The starting design was a nanobody directed at a carboxypeptidase regulatory-like domain-containing protein from Blastopirellula.

Target sequence: MPKTNFTNRKPLCSAARSSLWVCGLLAFAGCGGSTYDVAPVKGQVTLDGEPIPQTSVMFLPDSGRPAVAITDEQGNYELAYTRDSRGAPPGIYRVEISTAALLSFPKPSDEKFPARYNTETELVYEVKDEINLIDFHLQKK

Starting nanobody: DVQLQASGGGSVQAGGSLRLSCVASQNIFSDASSGWYRQVPGSQRERVALIYFDFIRYAGSVEGRFTISRDNAKNSIYLQMNNLKPEDSAVYYCRATYDGDYWGQGTQVTVSS

Computed backbone of the complex, before any changes:
């Protein structure tokens, strides 16, 4: 089985809710993620010192599923591997950082980031089997 | 055990248009990271367009000319290719990563000057 099993977010306890039963806590603990072949990746994106919201951060492996995030109002991101699991498998990634474009609105506004951070990315980072704090302090020029 | 079937390739003159289709045997495109790649003999496969969740990304060489789309009801993704150039000639592959890494068989696109 070459595929990693990322069904860890479906513990038996997640559907049953009772404040007195530890099953809810075990379901949350089972969603902690580090034992499921992904490691947490978080950080901030700035451009010329300014945190930039609505920015796509994409970690691209040589093969397999990318891990992606969209920055919040403070420029902070946390990678998602699936809609229900967070992080990326340990390994080496090319990273693309660009203005987010939605599938339902495929004409993105002006791209804020130089091509060296996205279409011609020069960013290469390692995800380690630990909590990864990776900030992107980028420059227009 | 997911199968992807790409179609819609062909020969056109420069400036022409083609629309590629990729049909999955199961409903995976709503959750998969998926897109289109192309390969010229002797070169590595090049990513052309990618859908991840509800977001998209294009290769710089095709931005503004190509449009990726998804129709989950038909288990399909598409690539509308406008203003084609001879350098767009390649075998085009669709790809989806979900619980596995799935590739369609290629469809040849040939753009003559």
């Amino acid at each position: 089985m070459p595929k990693t099993n990322f069904t860890n977010r479906k513990p038996l306890c997640s559907a049953a809710r009772s404040s007195l039963w530890v099953c809810g806590l075990l379901a949350f603990a089972g969603c902690g993620g580090s034992t499921y072949d992904v490691a947490p990746v978080k950080g901030q994106v700035t451009l010329d010192g300014e945190p930039i919201p609505q920015t796509s951060v994409m970690f691209l492996p040589d093969s397999g599923r990318p891990a992606v995030a969209i920055t919040d109002e403070q420029g902070n991101y946390e990678l998602a591997y699936t809609r229900d699991s967070r992080g990326a498998p340990p390994g080496i990634y090319r990273v693309e950082i660009s203005t987010a474009a939605l599938l339902s609105f495929p004409k993105p506004s002006d791209e804020k980031f130089p091509a060296r951070y996205n279409t011609e990315t020069e960013l290469v980072y390692e995800v380690k089997d630990e909590i990864n704090l990776i900030d992107f302090h980028l420059q227009k020029k | 055990d997911v199968q992807l079937q790409a179609s819609g390739g062909g020969s056109v003159q420069a400036g022409g248009s083609l629309r590629l289709s990729c049909v999955a045997s199961q409903n995976i495109f709503s959750d998969a990271s998926s897109g289109w790649y192309r390969q010229v003999p002797g070169s590595q496969r090049e990513r052309v367009a990618l859908i991840y969740f509800d977001f998209i990304r294009y290769a710089g060489s095709v931005e503004g000319r190509f449009t990726i789309s998804r129709d989950n009801a038909k288990n399909s993704i598409y690539l509308q290719m406008n203003n084609l150039k001879p350098e767009d000639s390649a075998v085009y592959y669709c790809r989806a990563t979900y619980d596995g890494d799935y590739w369609g068989q290629g469809t040849q696109v040939t753009v003559s000057s």

Numbering runs sequentially along each chain, without an antibody scheme. All structures and binding effects here were computed, and none were measured.

CDR2 made most of the contacts. Binder L50, Y52, F53 and F55 lay against a patch including target M58, V68 and I70, while D54 and I56 paired their backbones with target L103 and A101. CDR1 reached target R65, P66 and R83, CDR3 touched target G64 and R65, and framework R47 formed a salt bridge with target E96.

Round 1 made two CDR3 mutations, T97S and Y98R. T97 had rested on target G64 and R65, and Y98 had grazed R65. Carrying both, the binder was predicted to bind better than the starting design. S97 kept the G64 contact, R98 only brushed the target, and binder F55 gained target S56, V68 and A69. The benefit may have been indirect. Both mutations were kept.

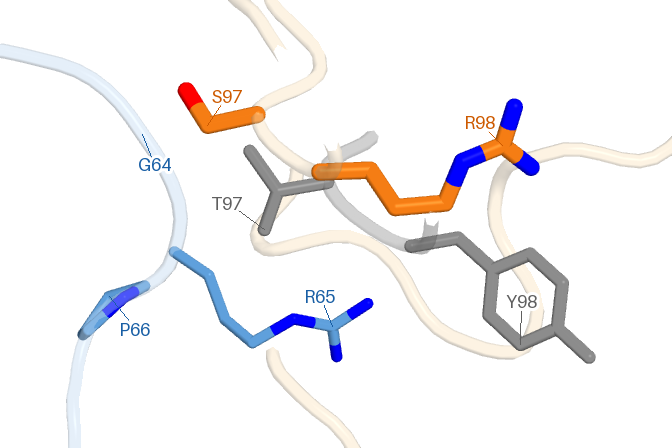
T97S and Y98R near target G64, R65 and P66, with old side chains gray, new ones orange and target residues blue. The close-ups each come from a single predicted structure, whose polar contacts are dashed; the text counts only contacts that most of the models share.

Round 2 combined S33L in CDR1 with S97E. The serines had sat against target P66 and G64, respectively. For this variant, predicted affinity declined sharply, and no reliable pose emerged. One or both sites may have lacked room for a longer side chain.

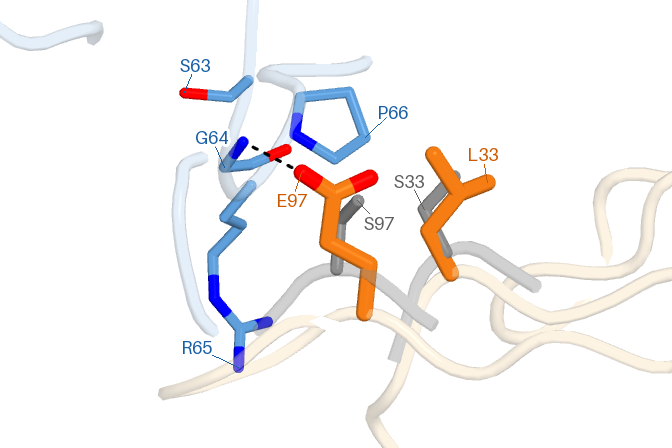
S33L and S97E beside target S63, G64, R65 and P66.

Round 3 tried Y58H and R98E. Y58 had skimmed target T119, and R98 target G64 and R65. Relative to the best design so far, the pair was expected to bind about the same. H58 stayed peripheral, while E98 formed a salt bridge with target R65. Exposed charge pairs often gain little because they must displace water. Neither mutation was kept.

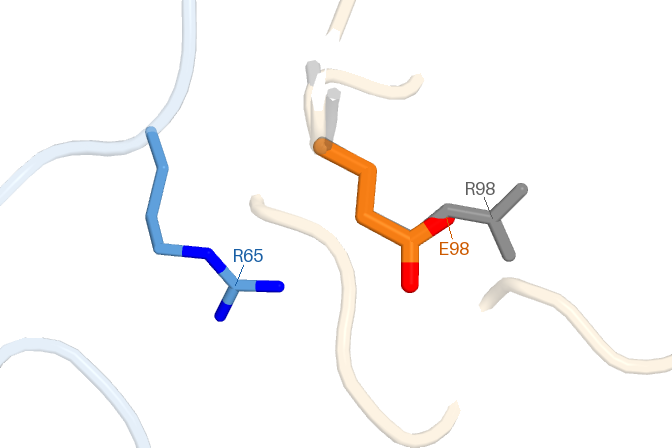
R98E beside target R65.

Round 4 paired Y52G with R98I. Against R98's light touch, Y52 had covered target R65, P66 and V68, hydrogen bonding to R65 and the backbones of P66 and Y81. Carrying these mutations, the binder was predicted to bind far worse. G52 made no stable contact, I98 remained marginal, and the pose moved. Losing the tyrosine was the likelier cause.

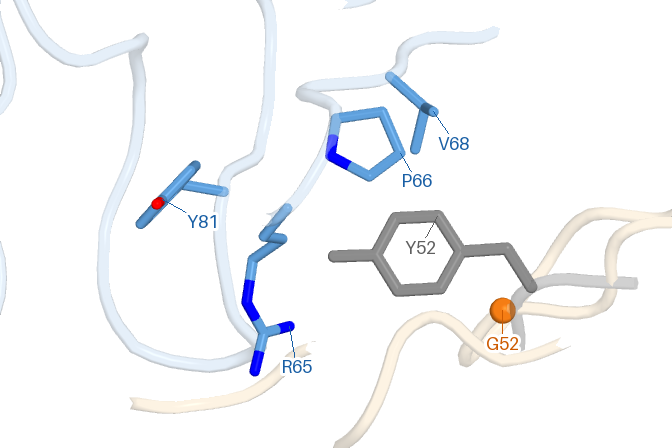
Y52G near target R65, P66, V68 and Y81.

Round 5 introduced L50T and S97A, where L50 had leaned on target M58 and S97 on target G64. For this variant, computed affinity fell steeply. A97 still met G64, but T50 lost its contact, and binder D54's backbone bond to target L103 disappeared. Threonine was perhaps too short to reach the methionine, though the missing serine hydroxyl could also have mattered.

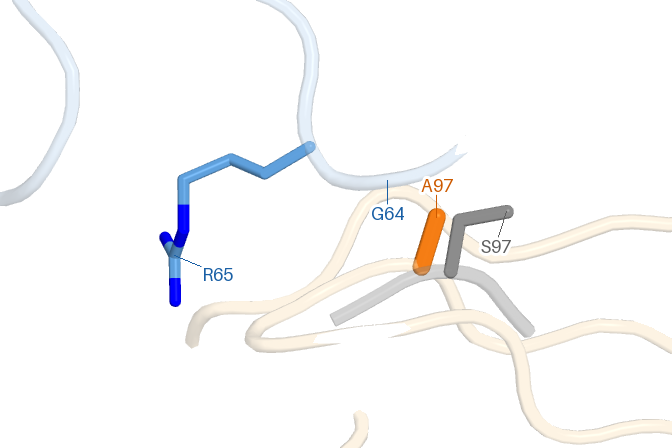
S97A beside target G64 and R65.

Round 6 tested R57Y and R98L. R57 had hydrogen bonded to target S56, lain against M58 and formed a salt bridge with E96, while R98 hardly engaged. Relative to the best design so far, predicted binding was much weaker, with no dependable pose. Tyrosine could not replace the positive charge facing target E96, a plausible explanation.

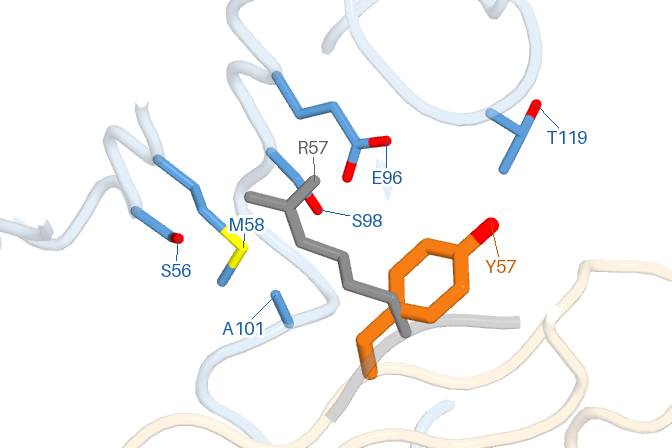
R57Y among target S56, M58, E96 and S98.

Round 7 made S97E alone, replacing the serine against target G64. Carrying it, the binder was modelled to bind far worse. E97 still touched G64, but binder D101 lost its hold on target S63 and G64. A long, acidic side chain apparently disturbed the neighbouring CDR3 contacts, which could also account for round 2.

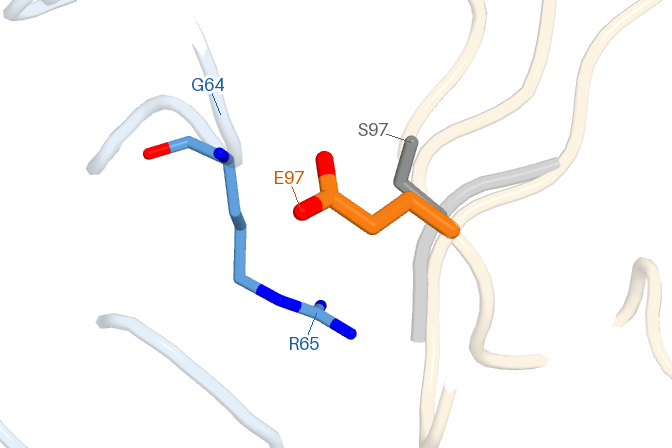
S97E near target G64 and R65, with the old binder laid onto the new pose.

Round 8 combined F53W with R98L. F53 had rested on target R83, and R98 had grazed target G64 and R65. For this variant, predicted affinity improved. W53 spread over target V68, Y81 and T82, L98 made a backbone hydrogen bond with target R65, and binder D31 gained a salt bridge to R65. The broader ring, the backbone bond or both may have helped. Both mutations were carried forward.

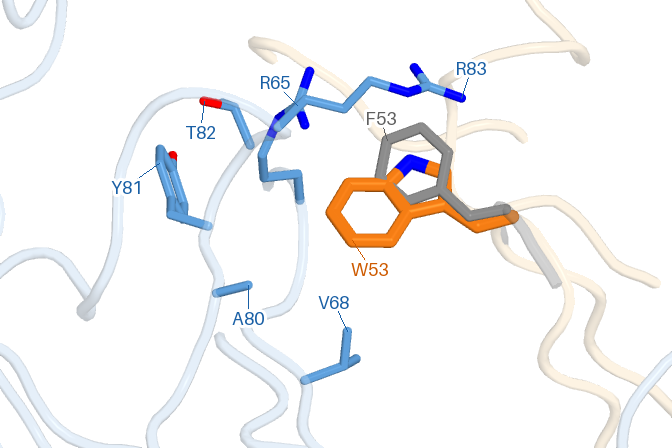
F53W among target V68, A80, Y81, T82 and R83.

Round 9 tried Y52W and S97D. Y52 had hydrogen bonded to target R65 and P66 and covered V68, and S97 had adjoined target G64. Relative to the best design so far, the pair was expected to bind far worse, and it found no convincing pose. An acid at 97 was already suspect, so tryptophan's share remained unclear.

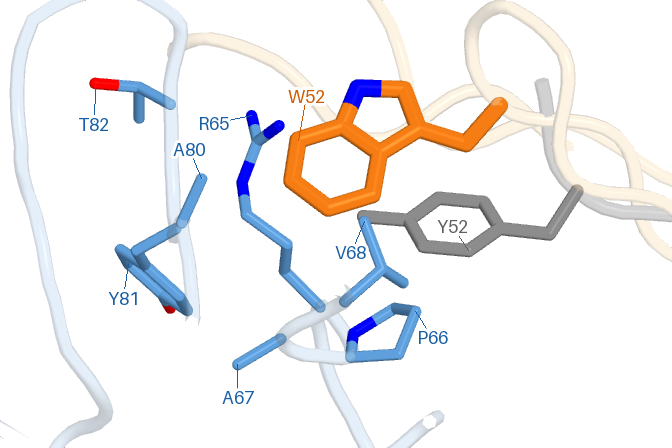
Y52W near target R65, P66, V68 and Y81.

Round 10 made Y52F, removing only the hydroxyl that had bonded to target R65 and the P66 backbone. Carrying it, the binder was predicted to bind worse. F52 still lay on target R65, P66 and V68, but without hydrogen bonds, and binder I51 and D54 lost target L103. The hydroxyl probably helped hold CDR2 in place.

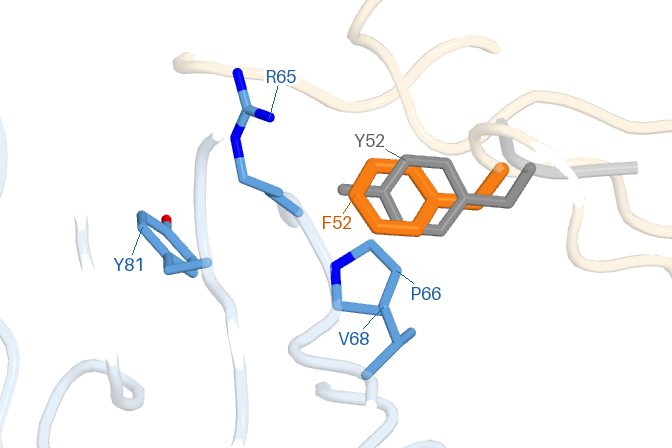
Y52F against target R65, P66 and V68.

Round 11 made R95Y in CDR3, where arginine had hydrogen bonded to the backbone of target D62. For this variant, computed affinity declined. Y95 merely brushed target G64, suggesting that the rigid ring could not reproduce arginine's reach.

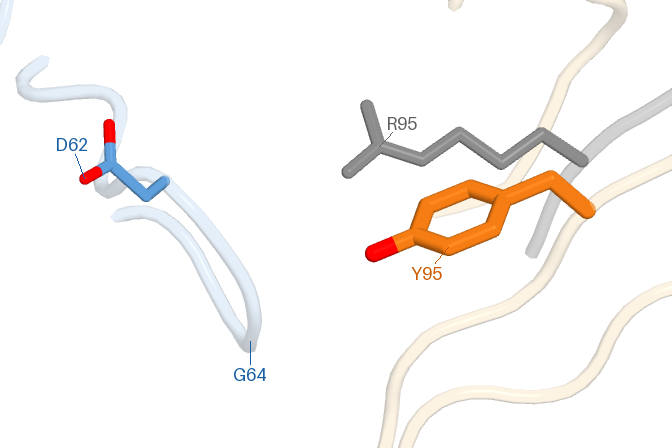
R95Y near target D62 and G64.

Round 12 made R57K. The arginine had contacted target M58, paired with E96 and hydrogen bonded to S56 and S98. Relative to the best design so far, the variant was predicted to bind better. K57 retained all but the S56 bond, and binder F55 regained target A69. A slimmer cation may have fitted more easily, though the contacts did not clearly explain the gain. K57 was kept.

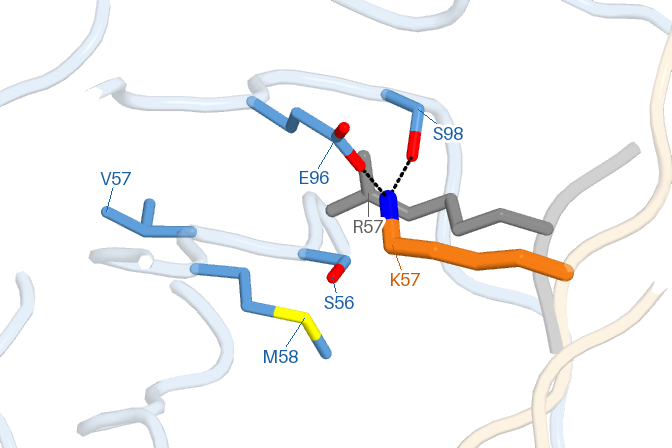
R57K among target S56, M58, E96 and S98.

Round 13 paired I51F with I56V. I51 had touched target L103, and I56 had lain along target A101 to L103 and P106, with a backbone bond to A101. Carrying both, the binder was expected to bind far worse and had no trustworthy pose. The bulky ring may have crowded CDR2, or valine may have left a gap.

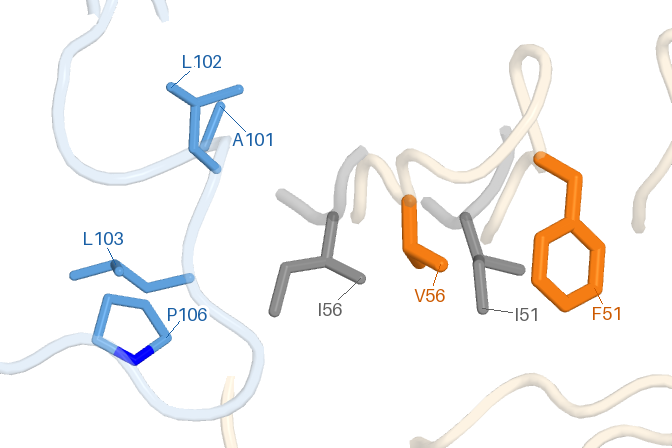
I51F and I56V near target A101, L102, L103 and P106.

Round 14 tested W53M and L98E. W53 had covered target V68 and A80 through R83, and L98 had bonded to the target R65 backbone. For this variant, predicted affinity dropped. M53 reached only target T82 and R83. E98 kept the backbone bond and added a salt bridge to R65, while binder D31 lost its own. The smaller footprint at 53 was the likelier cost.

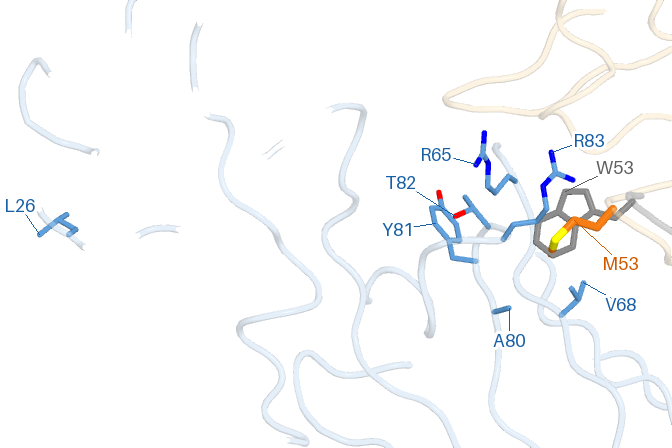
W53M near target V68, A80, Y81, T82 and R83.

Round 15 combined S97E with G100L. S97 had met target G64, and G100 had skimmed target S63 and G64. Relative to the best design so far, modelled binding was much weaker. E97 reached the target R65 backbone and L100 made no lasting contact, while the pose shifted and binder R47 lost target E96. As in round 7, glutamate could have sufficed to cause this.

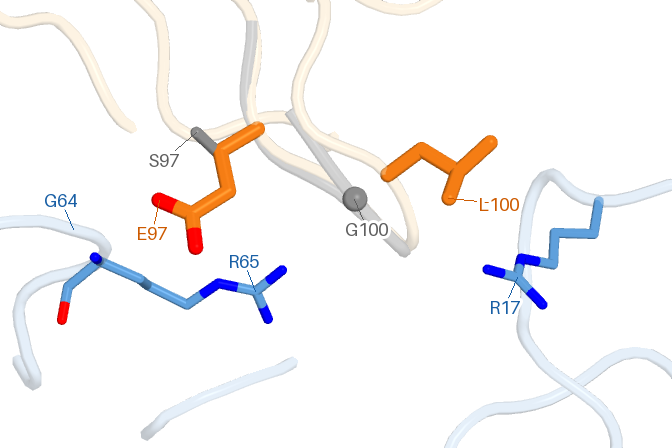
S97E and G100L near target G64 and R65, with the old binder laid onto the new pose.

Round 16 tried I56V and G100A. I56 had lined the target's A101 to P106 loop, and G100 had lightly touched target S63 and G64. Carrying both, the binder was predicted to bind like the best design so far. V56 kept its backbone bond and lost only target P106, and A100 made no consistent contact. Valine thus seemed tolerable, pointing to I51F in round 13. Neither mutation was kept.

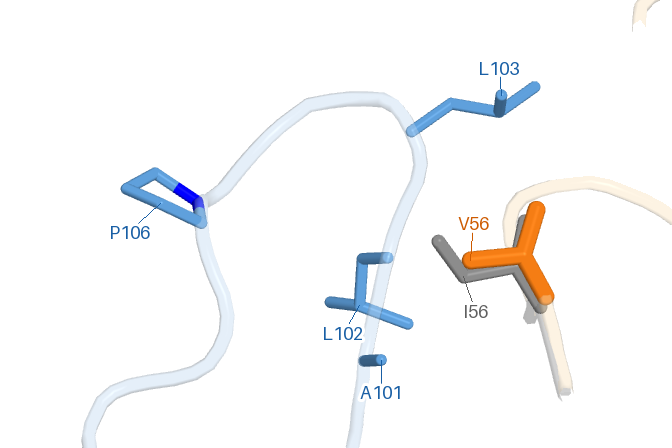
I56V beside target A101, L102, L103 and P106.

Round 17 introduced S33G and F55L. S33 had rested on target P66, and F55 on target S56, V68 through I70 and L102. For this variant, computed affinity held about steady. G33 scarcely met P66, while L55 settled on target S56, M58 and L102, perhaps supplying enough nonpolar surface without a ring. Neither mutation was kept.

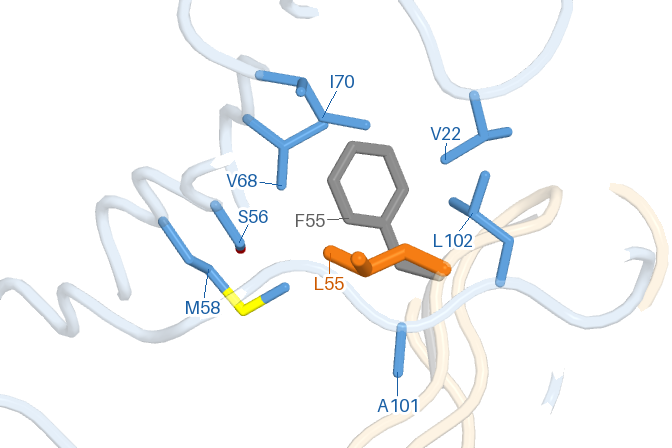
F55L among target S56, M58, V68, I70 and L102.

The best design overall came from round 12 and carried F53W, R57K, T97S and Y98L. It was predicted to bind far better than the start, with a confidently modelled interface.

Final nanobody: DVQLQASGGGSVQAGGSLRLSCVASQNIFSDASSGWYRQVPGSQRERVALIYWDFIKYAGSVEGRFTISRDNAKNSIYLQMNNLKPEDSAVYYCRASLDGDYWGQGTQVTVSS

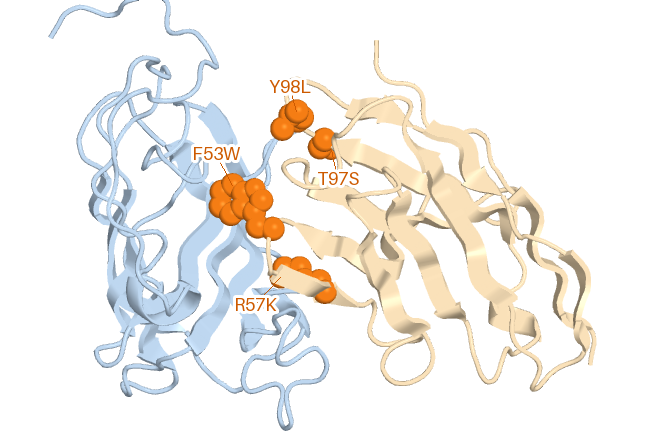
The final complex, with the target pale blue, the binder pale orange and side chains that differ from the start as orange spheres.

For this target, the predictions favored an interface led by CDR2. The clearest preferences, from single mutations, were tyrosine with its hydroxyl at binder 52 for target R65 and P66, lysine at 57 facing target E96, arginine at 95 reaching target D62, and serine over glutamate at 97 beside target G64. Paired mutations suggested tryptophan at binder 53 over target V68 and Y81 to R83, leucine at 50 against target M58, and isoleucine at 51 against target L103.

Binder 55 and 56 appeared to accept somewhat smaller hydrophobic residues, with the backbones of 54 and 56 still paired to the target. Position 98 contributed through its backbone, and adding a salt bridge there brought no evident benefit. The predictions argued against acids at 97 and against stripping the hydroxyl or ring from 52 and, less directly, against bulk at 51, shortening 50 or 53, and removing the positive charge at 57.